The target is an NADPH-dependent oxidoreductase from Pseudomonadota.

Target sequence: MGERTRIGVIMGSVREGRLCDRVTAWVVRSLQGMEQLSVQVIDPVQFGIGGGRPKGVFAKDLSKQLAGMDGFIVITPEYNHSFPAALKELIDSAYDEWQTKPVGFVSYGGISGGIRAVEQLRQVFAELHTVTLRDSVALPDIWSRFDDSGELIDAGRTDSSLRKMVQRLRWWAAATRSARSVAPYDEAV

Starting minibinder sequence: GLKELNDDFVGQDKAMLLYLVNEDNPYLLIIVIDMKKLDENTYEVELANIDPDEKVTLVIEGDKLYLVKGDEKVEVDVDKISIRN

Folding the sequences together gives this model.
């Protein structure tokens, strides 16, 4: 078969006991059966974002990981009507690595499901020459969405929404990868 | 604990969450997406947050668990192992 689409799943929270771990696990598990995808989780904690760099972990180069992706899924809570500072720090650590690549959002939070954080992130990613997807997944009332075993309650509809968004993400990722192979985006003057 | 490692072969439609023992940050997450038992105390694993072309092993030594890649070895907190279906 041909090329697999390389999708970076970016975790948007660094706080102790973060629910982002559970949301990320659900995303990764839901995508495992899609043979046309290659999924890599990008966790700001492993790069010292929002705190000191952890000792004794495997060495990783954030710039190279981002550059190697064809598109991204950003998983974010909503903090104070917006997205977390640590996510902004991660985004601000790169520039060219974002260009032309599509971004899909998975958000979570209280009654809004984190959609306000997503809308503010669209402005950030527009500055970086990305394409943000119209389709997104929002998980309202996140504290009550996991059962005693840690599984997402009533996951069928959310799984369907995620897979739909990812199919659109793949479409954009293939299109923009093809465009980059024909001519560099950053052709000057 | 360690008993989660003996339940089955993690992989098909499962993910295992591990946390590294680290003095600076006790919440360093590793997500295991595939696991194959090599012997009584050793598993070959594929991780979601490390390059999939790199092979990593999970090694039991007594009551402790280690994640090993080449010459690097880091301790895993055995009290924070969880599996997601």
């Amino acid at each position: 078969m041909g090329e697999r689409t390389r999708i970076g799943v970016i975790m948007g929270s660094v706080r102790e006991g973060r629910l982002c771990d559970r949301v990320t696990a659900w995303v990764v598990r839901s995508l495992q059966g899609m043979e046309q995808l290659s999924v890599q989780v990008i966790d700001p904690v492993q790069f010292g974002i929002g705190g000191g760099r952890p000792k004794g972990v495997f060495a990783k180069d954030l710039s190279k990981q981002l550059a190697g992706m064809d598109g991204f899924i950003v998983i974010t809570p909503e903090y104070n009507h917006s997205f977390p500072a640590a996510l902004k720090e991660l985004i601000d650590s790169a520039y060219d690595e974002w260009q032309t690549k599509p971004v899909g959002f998975v958000s979570y939070g209280g009654i809004s499901g984190g959609i306000r954080a997503v809308e503010q992130l669209r402005q950030v990613f527009a500055e970086l020459h990305t394409v943000t997807l119209r389709d997104s997944v929002a998980l309202p009332d996140i504290w009550s969405r996991f059962d005693d075993s840690g599984e997402l309650i009533d996951a069928g509809r959310t799984d369907s929404s995620l897979r739909k968004m990812v199919q659109r993400l793949r479409w954009w990722a293939a299109a923009t990868r093809s465009a980059r192979s024909v001519a560099p985006y950053d052709e000057a003057v | 604990g360690l008993k989660e490692l003996n339940d089955d072969f993690v992989g098909q439609d499962k993910a295992m969450l591990l946390y590294l023992v680290n003095e600076d940050n006790p919440y360093l997450l590793i997500i295991v997406i595939d696991m194959k038992k090599l012997d009584e105390n050793t598993y070959e694993v594929e991780l979601a947050n490390i390059d999939p072309d790199e092979k990593v092993t999970l090694v039991i030594e007594g009551d402790k668990l280690y994640l090993v890649k080449g010459d690097e070895k880091v301790e895993v907190d055995v009290d924070k192992i969880s599996i997601r279906n």

All structures and outcomes here are computed predictions, and none has been tested by experiment.

## Trial 1: Position 28

We begin by changing the binder's leucine 28 to lysine. Leu28 sits in strand 2 and rests against the target's Val45. Upon this substitution, the complex is predicted to form far less readily.

The variant has no reliable modelled pose, so we cannot inspect its contacts. A likely reason is that a charged side chain is a poor partner for a nonpolar valine. The starting design remains the running best.

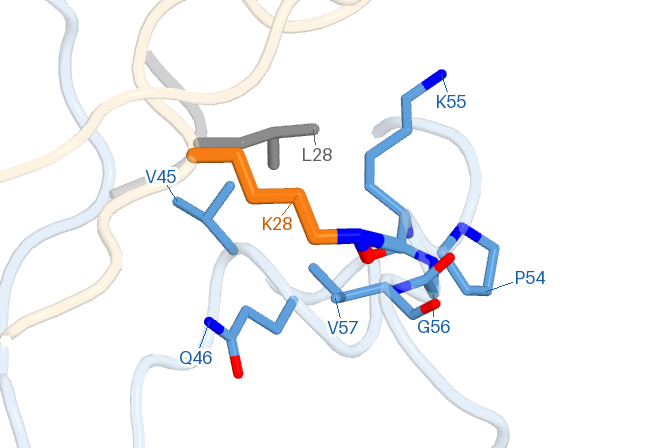
Leucine 28 (gray) to lysine (orange), with nearby target residues, including Val45, Gln46 and Lys55, in blue. Throughout, dashed lines are the polar contacts of just the one model drawn; the text follows the consensus of the predictions, so the two can differ.

## Trial 2: Position 69

Next we change lysine 69 to tyrosine in strand 5, where the lysine lies against the target's Phe58. Per the model, the substitution probably leaves recognition of the target intact.

Tyr69 contacts the target's Val57 and Phe58 and hydrogen bonds to the Val57 backbone. The binder's Ile30 and Leu47 also reach Phe58, while its Leu28, Asn49 and Val56 lose contacts. Gains and losses may simply cancel, and Lys69 stays.

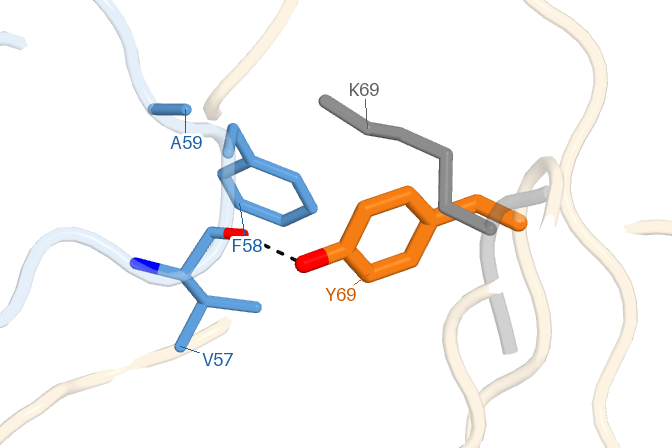
Lysine 69 to tyrosine, beside the target's Val57, Phe58 and Ala59.

## Trial 3: Position 52

This trial changes proline 52 to threonine, in a loop that only grazes the target's Ser38 and Gln40. What the substitution is predicted to do to binding is weaken it greatly.

The variant cannot be placed on the target with confidence, and the proline's slight contacts do not explain why. Because proline restricts the backbone, it may hold the loop in shape for the binder's nearby Ala48, which hydrogen bonds to the target's Val41. We keep Pro52.

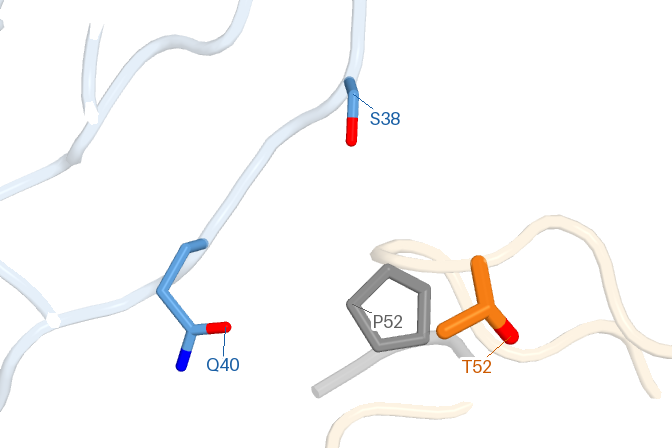
Proline 52 to threonine, near the target's Ser38 and Gln40.

## Trial 4: Positions 29 and 33

Two substitutions come together in strand 2: leucine 29 to threonine and isoleucine 33 to asparagine. Leu29 contacts the target's Asp21, while Ile33 touches the target's Gln32 and hydrogen bonds to it through the backbone. The predicted interaction between the target and this variant suffers badly.

No dependable pose emerges. Both new side chains are more polar, which could weaken packing at the interface or within the binder. We cannot assign the loss to either alone, and neither is carried forward.

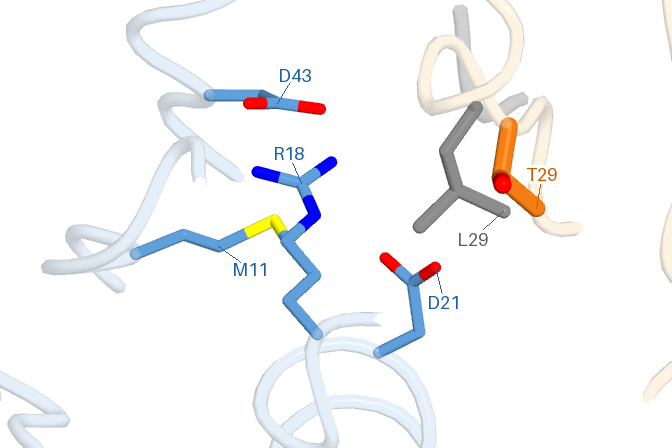
Leucine 29 to threonine, with the target's Met11, Arg18, Asp21 and Asp43.

## Trial 5: Positions 22 and 29

Now we change asparagine 22 to tyrosine and leucine 29 to tyrosine. Asn22, in strand 1, brushes the target's Lys55, and Leu29 lies against the target's Asp21. Versus the running best, the variant is predicted to bind far worse.

Again the model finds no convincing arrangement. Tyrosine may be too bulky at position 29. Both variants that replace Leu29 fare poorly, but each carries a second substitution, so the evidence is only suggestive. The starting design stands.

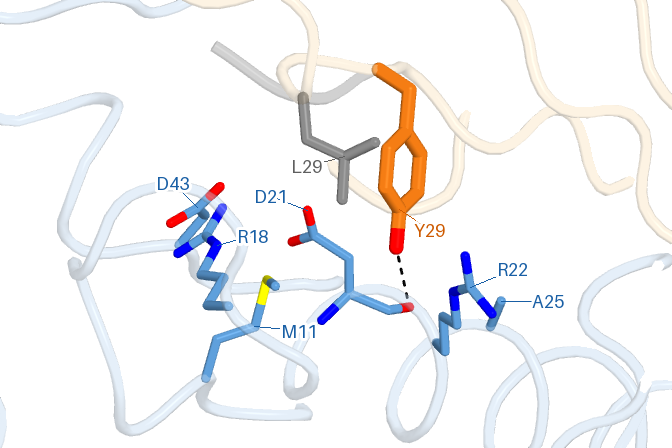
Leucine 29 to tyrosine, among target residues including Met11, Asp21 and Ala25.

## Trial 6: Position 13

Here we change aspartate 13 to lysine, reversing the charge of a loop residue in marginal contact with the target's Arg29 and Gln32. Upon this substitution, the complex is predicted to form more readily.

Lys13 lies near the target's Arg163, a like charge, so its own contacts do not explain the gain. Elsewhere, the binder's Ala15 meets the target's Arg29, and its Arg84 meets Ala25 and Arg29, while its Asn49, Val56 and Lys69 lose contacts. Perhaps the binder settles better against this target helix. The Lys13 variant becomes the running best.

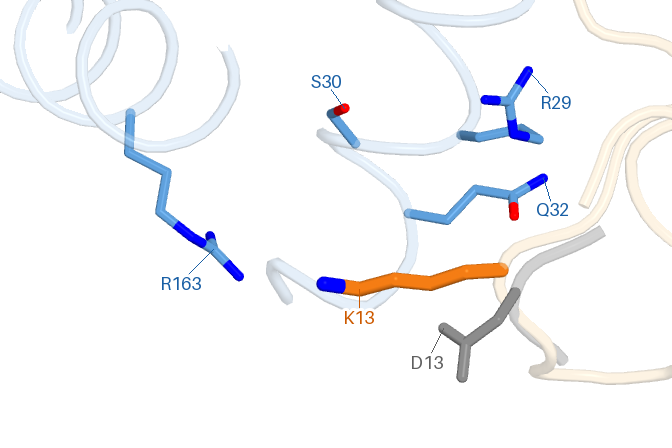
Aspartate 13 to lysine, with the target's Arg29, Ser30, Gln32 and Arg163.

## Trial 7: Position 83

In strand 7 we change isoleucine 83 to methionine. The isoleucine scarcely reaches the target's Ser149 and Glu151. Per the model, recognition of the target probably stays much as it was.

Met83 likewise only skims Ser149, and contacts elsewhere shift little. The position seems too peripheral for an exchange of nonpolar side chains to matter. Ile83 is retained.

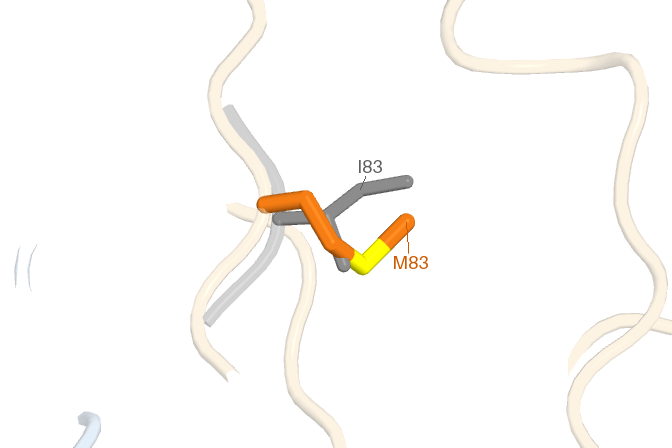
Isoleucine 83 to methionine, with no target residue close enough to be drawn.

## Trial 8: Positions 25 and 84

This trial pairs asparagine 25 to glutamate with arginine 84 to isoleucine. Asn25, in strand 2, lightly touches the target's Val45. Arg84, in strand 7, contacts the target's Ala25, Arg29 and Gly150, hydrogen bonds to the backbone of its Ser149, and lies near its Arg22. The predicted interaction between the target and this variant benefits.

Ile84 keeps the contact with Gly150, and Glu25 sits near a like charge, the target's Glu16. The binder's Tyr27 loses its hydrogen bond to Glu16, and its Ala15 draws back from Arg29. Relief of repulsion between Arg84 and Arg22 may outweigh these costs, although neither substitution is tested alone. Both enter the running best.

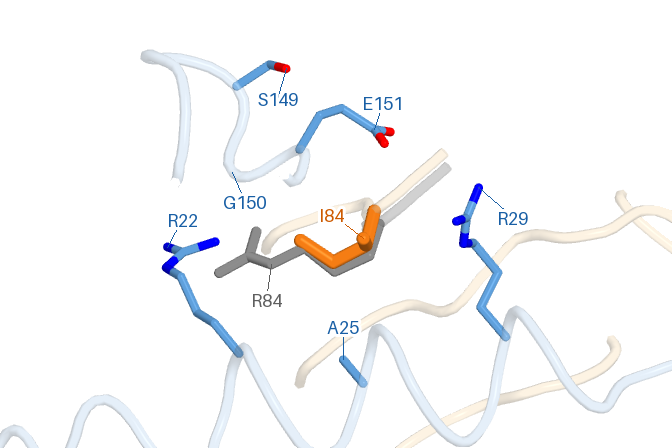
Arginine 84 to isoleucine, near target residues including Arg22, Arg29 and Gly150.

## Trial 9: Position 33

We return to strand 2 and change isoleucine 33 to lysine. In the running best, Ile33 hydrogen bonds through its backbone to the target's Gln32. Versus that design, the variant is predicted to bind about equally well.

Lys33 preserves the bond, lies along the target's Val28 and Gln32, and hydrogen bonds to the backbone of its Val39. Other contacts come and go. A backbone bond needs no particular side chain, and lysine's long carbon stem may stand in for isoleucine. The substitution is not kept.

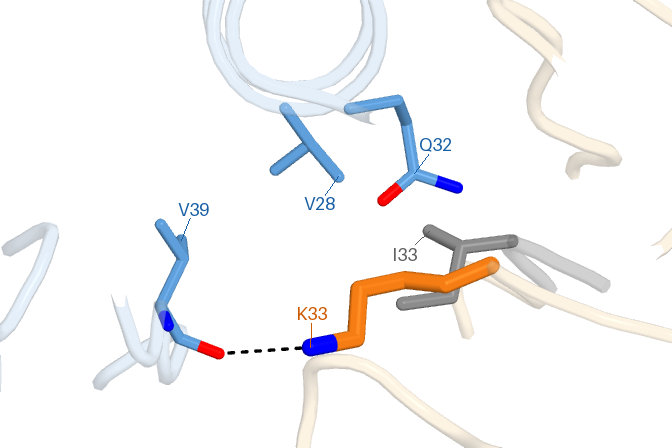
Isoleucine 33 to lysine, beside the target's Val28, Gln32 and Val39.

## Trial 10: Position 85

At the binder's C terminus we change asparagine 85 to glutamine. The backbone of Asn85 hydrogen bonds to the target's Arg29 and Glu151. Upon this substitution, the complex is expected to form about as readily.

Gln85 makes the same bonds, presumably because a longer side chain leaves the backbone where it was. Asn85 stays.

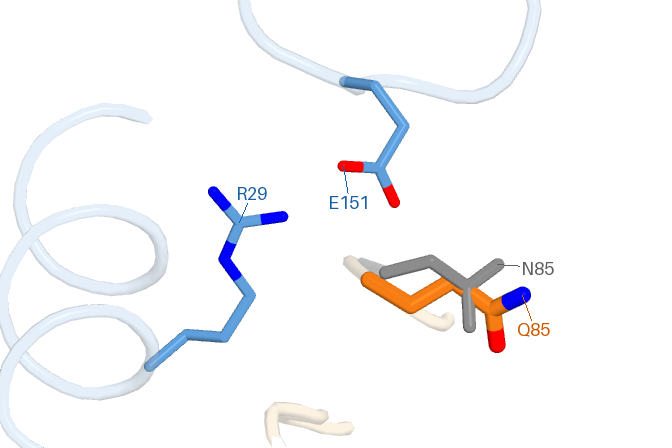
Asparagine 85 to glutamine, with the target's Arg29 and Glu151.

## Trial 11: Position 15

In strand 1 we change alanine 15 to valine. Ala15 makes only glancing contact with the target's Ala25 and Arg29. What this substitution does to predicted binding is strengthen it.

Val15 nestles against Val28 and Arg29 on the target helix. Its extra methyl groups probably fill space that alanine leaves open, and its branched shape suits a strand. A new salt bridge between the binder's Glu54 and the target's Lys60 also appears. Val15 joins the running best.

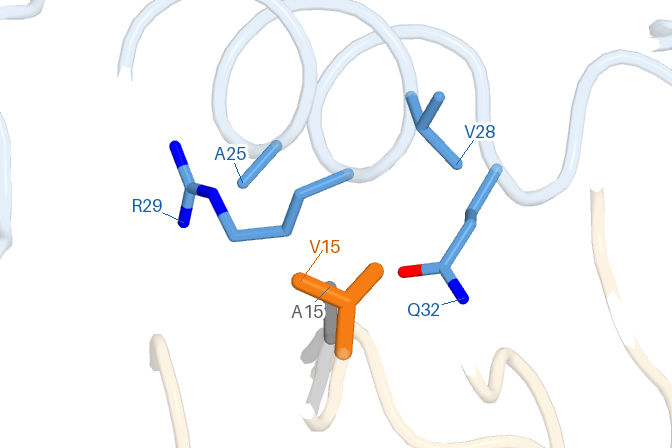
Alanine 15 to valine, facing the target's Ala25, Val28, Arg29 and Gln32.

## Trial 12: Positions 69 and 85

We combine lysine 69 to aspartate with asparagine 85 to glutamine. In the running best, Lys69 rests on the target's Phe58, and the Asn85 backbone hydrogen bonds to the target's Arg29. The modelled interaction between the target and this variant is essentially unaffected.

Asp69 touches the target's Val57 instead, and the Gln85 backbone bonds to the target's Glu151. Together with trials 2 and 10, this suggests that both positions are tolerant. Neither substitution is adopted.

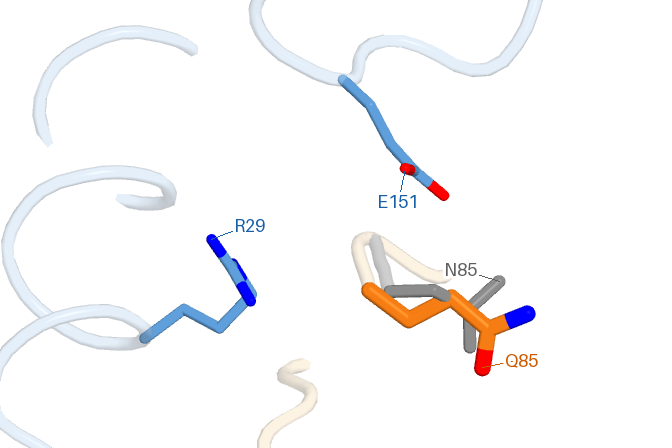
Asparagine 85 to glutamine, near the target's Arg29 and Glu151.

## Trial 13: Position 31

Now we change isoleucine 31 to glutamate in strand 2, where the isoleucine sits against the target's Val41. Versus the running best, the variant is predicted to bind far worse.

Glu31 still touches Val41, so contact alone does not make a good fit. The surrounding target surface, including Met11 and Val28, is largely nonpolar. A carboxylate here probably gives up water without gaining a charged partner. We keep Ile31.

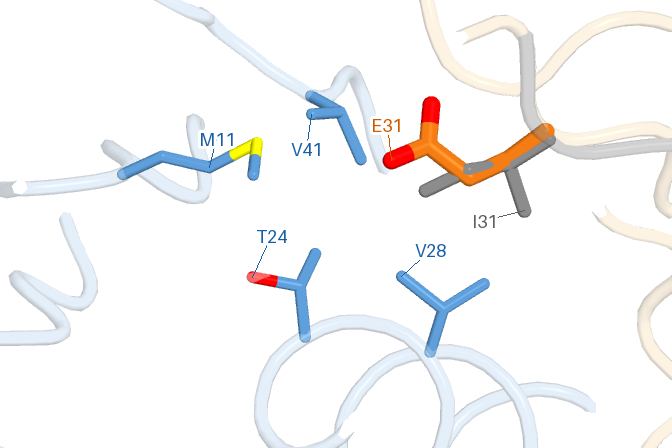
Isoleucine 31 to glutamate, among the target's Met11, Thr24, Val28 and Val41.

## Trial 14: Position 72

In strand 6 we change glutamate 72 to leucine. Glu72 leans on the target's Val57. Upon this substitution, the complex is predicted to form about as readily.

Leu72 contacts the target's Gly56 as well as Val57, but the binder's Leu67 leaves the target's Phe58, and its Glu54 loses the salt bridge. The added nonpolar contact may merely offset these losses. Glu72 remains.

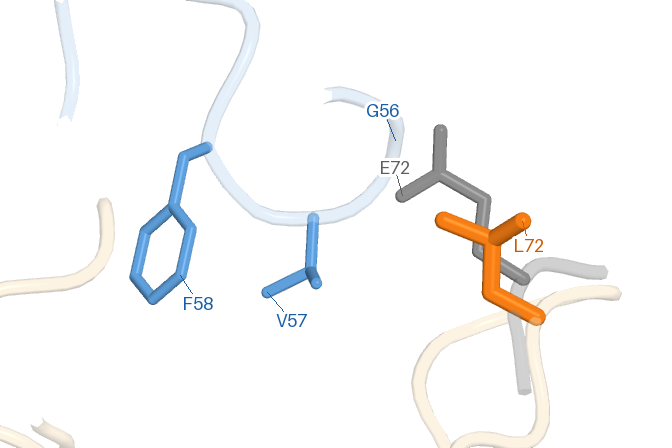
Glutamate 72 to leucine, beside the target's Gly56, Val57 and Phe58.

## Trial 15: Position 84

Here we change isoleucine 84 to valine, shortening the strand 7 side chain that meets the target's Gly150. Per the model, this probably leaves recognition of the target intact.

Val84 only brushes Gly150 and its surroundings, and the binder's Glu54 again loses its salt bridge. Close packing here seems dispensable, which fits the idea that removing a positive charge matters in trial 8. Ile84 is retained.

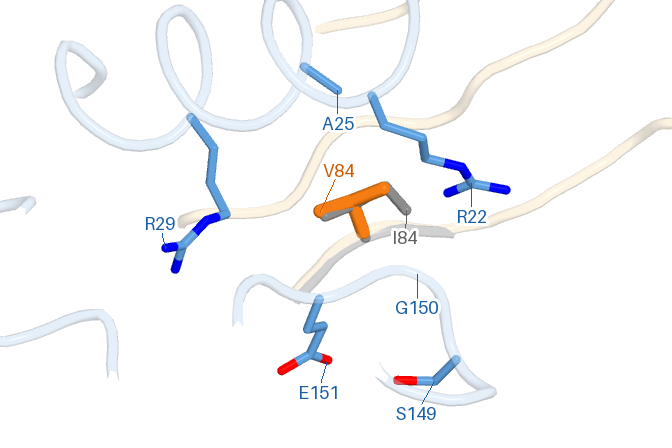
Isoleucine 84 to valine, near target residues including Arg22, Gly150 and Glu151.

## Trial 16: Position 72 again

We change glutamate 72 to glutamine, removing the charge from the strand 6 residue that touches the target's Val57. What this does to predicted binding is leave it about as it is.

Gln72 keeps that contact, though the salt bridge from the binder's Glu54 disappears. Charged, polar and nonpolar side chains perform alike at position 72, suggesting an undemanding edge of the interface. The running best is unchanged.

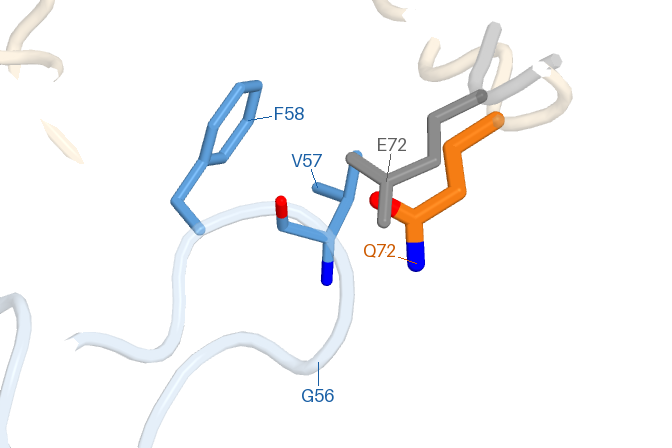
Glutamate 72 to glutamine, with the target's Gly56, Val57 and Phe58.

## The overall best design

The best design carries aspartate 13 to lysine, alanine 15 to valine, asparagine 25 to glutamate and arginine 84 to isoleucine. It is predicted to bind far better than the start, and its interface is modelled with confidence.

Final sequence: GLKELNDDFVGQKKVMLLYLVNEDEPYLLIIVIDMKKLDENTYEVELANIDPDEKVTLVIEGDKLYLVKGDEKVEVDVDKISIIN

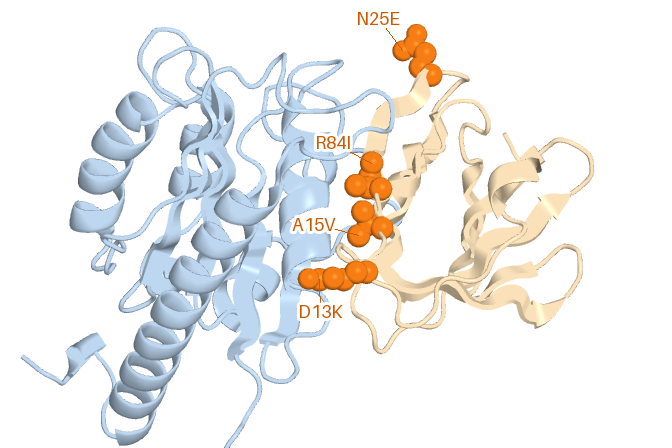
The whole final complex, with the target in pale blue, the binder in pale orange and the side chains that differ from the start as orange spheres.

## What this target wants

The predictions favor nonpolar side chains on binder strands 1 and 2. Val15 fits the target's Val28 and Arg29, Leu28 covers its Val45, and Ile31 meets its Val41. Leu29, against the target's Met11 and Asp21, probably belongs in this group. Hydrogen bonds frame the patch: the backbones of the binder's Lys14 and Ile33 engage the target's Gln32, the Ala48 backbone pairs with the target's Val41, and Tyr19 bonds to the target's Asp21.

Around this center, the predictions favor proline at binder position 52 and lysine over aspartate at 13. They also favor isoleucine or valine at 84, near the target's Arg22, though these are seen only alongside Glu25. Binder positions 69, 72, 83 and 85 tolerate the substitutions tried without gaining from them, and the salt bridge from Glu54 to the target's Lys60 appears optional. The changes to avoid, on these predictions, are lysine at 28, glutamate at 31, threonine at 52 and, less certainly, a polar or bulky replacement for Leu29.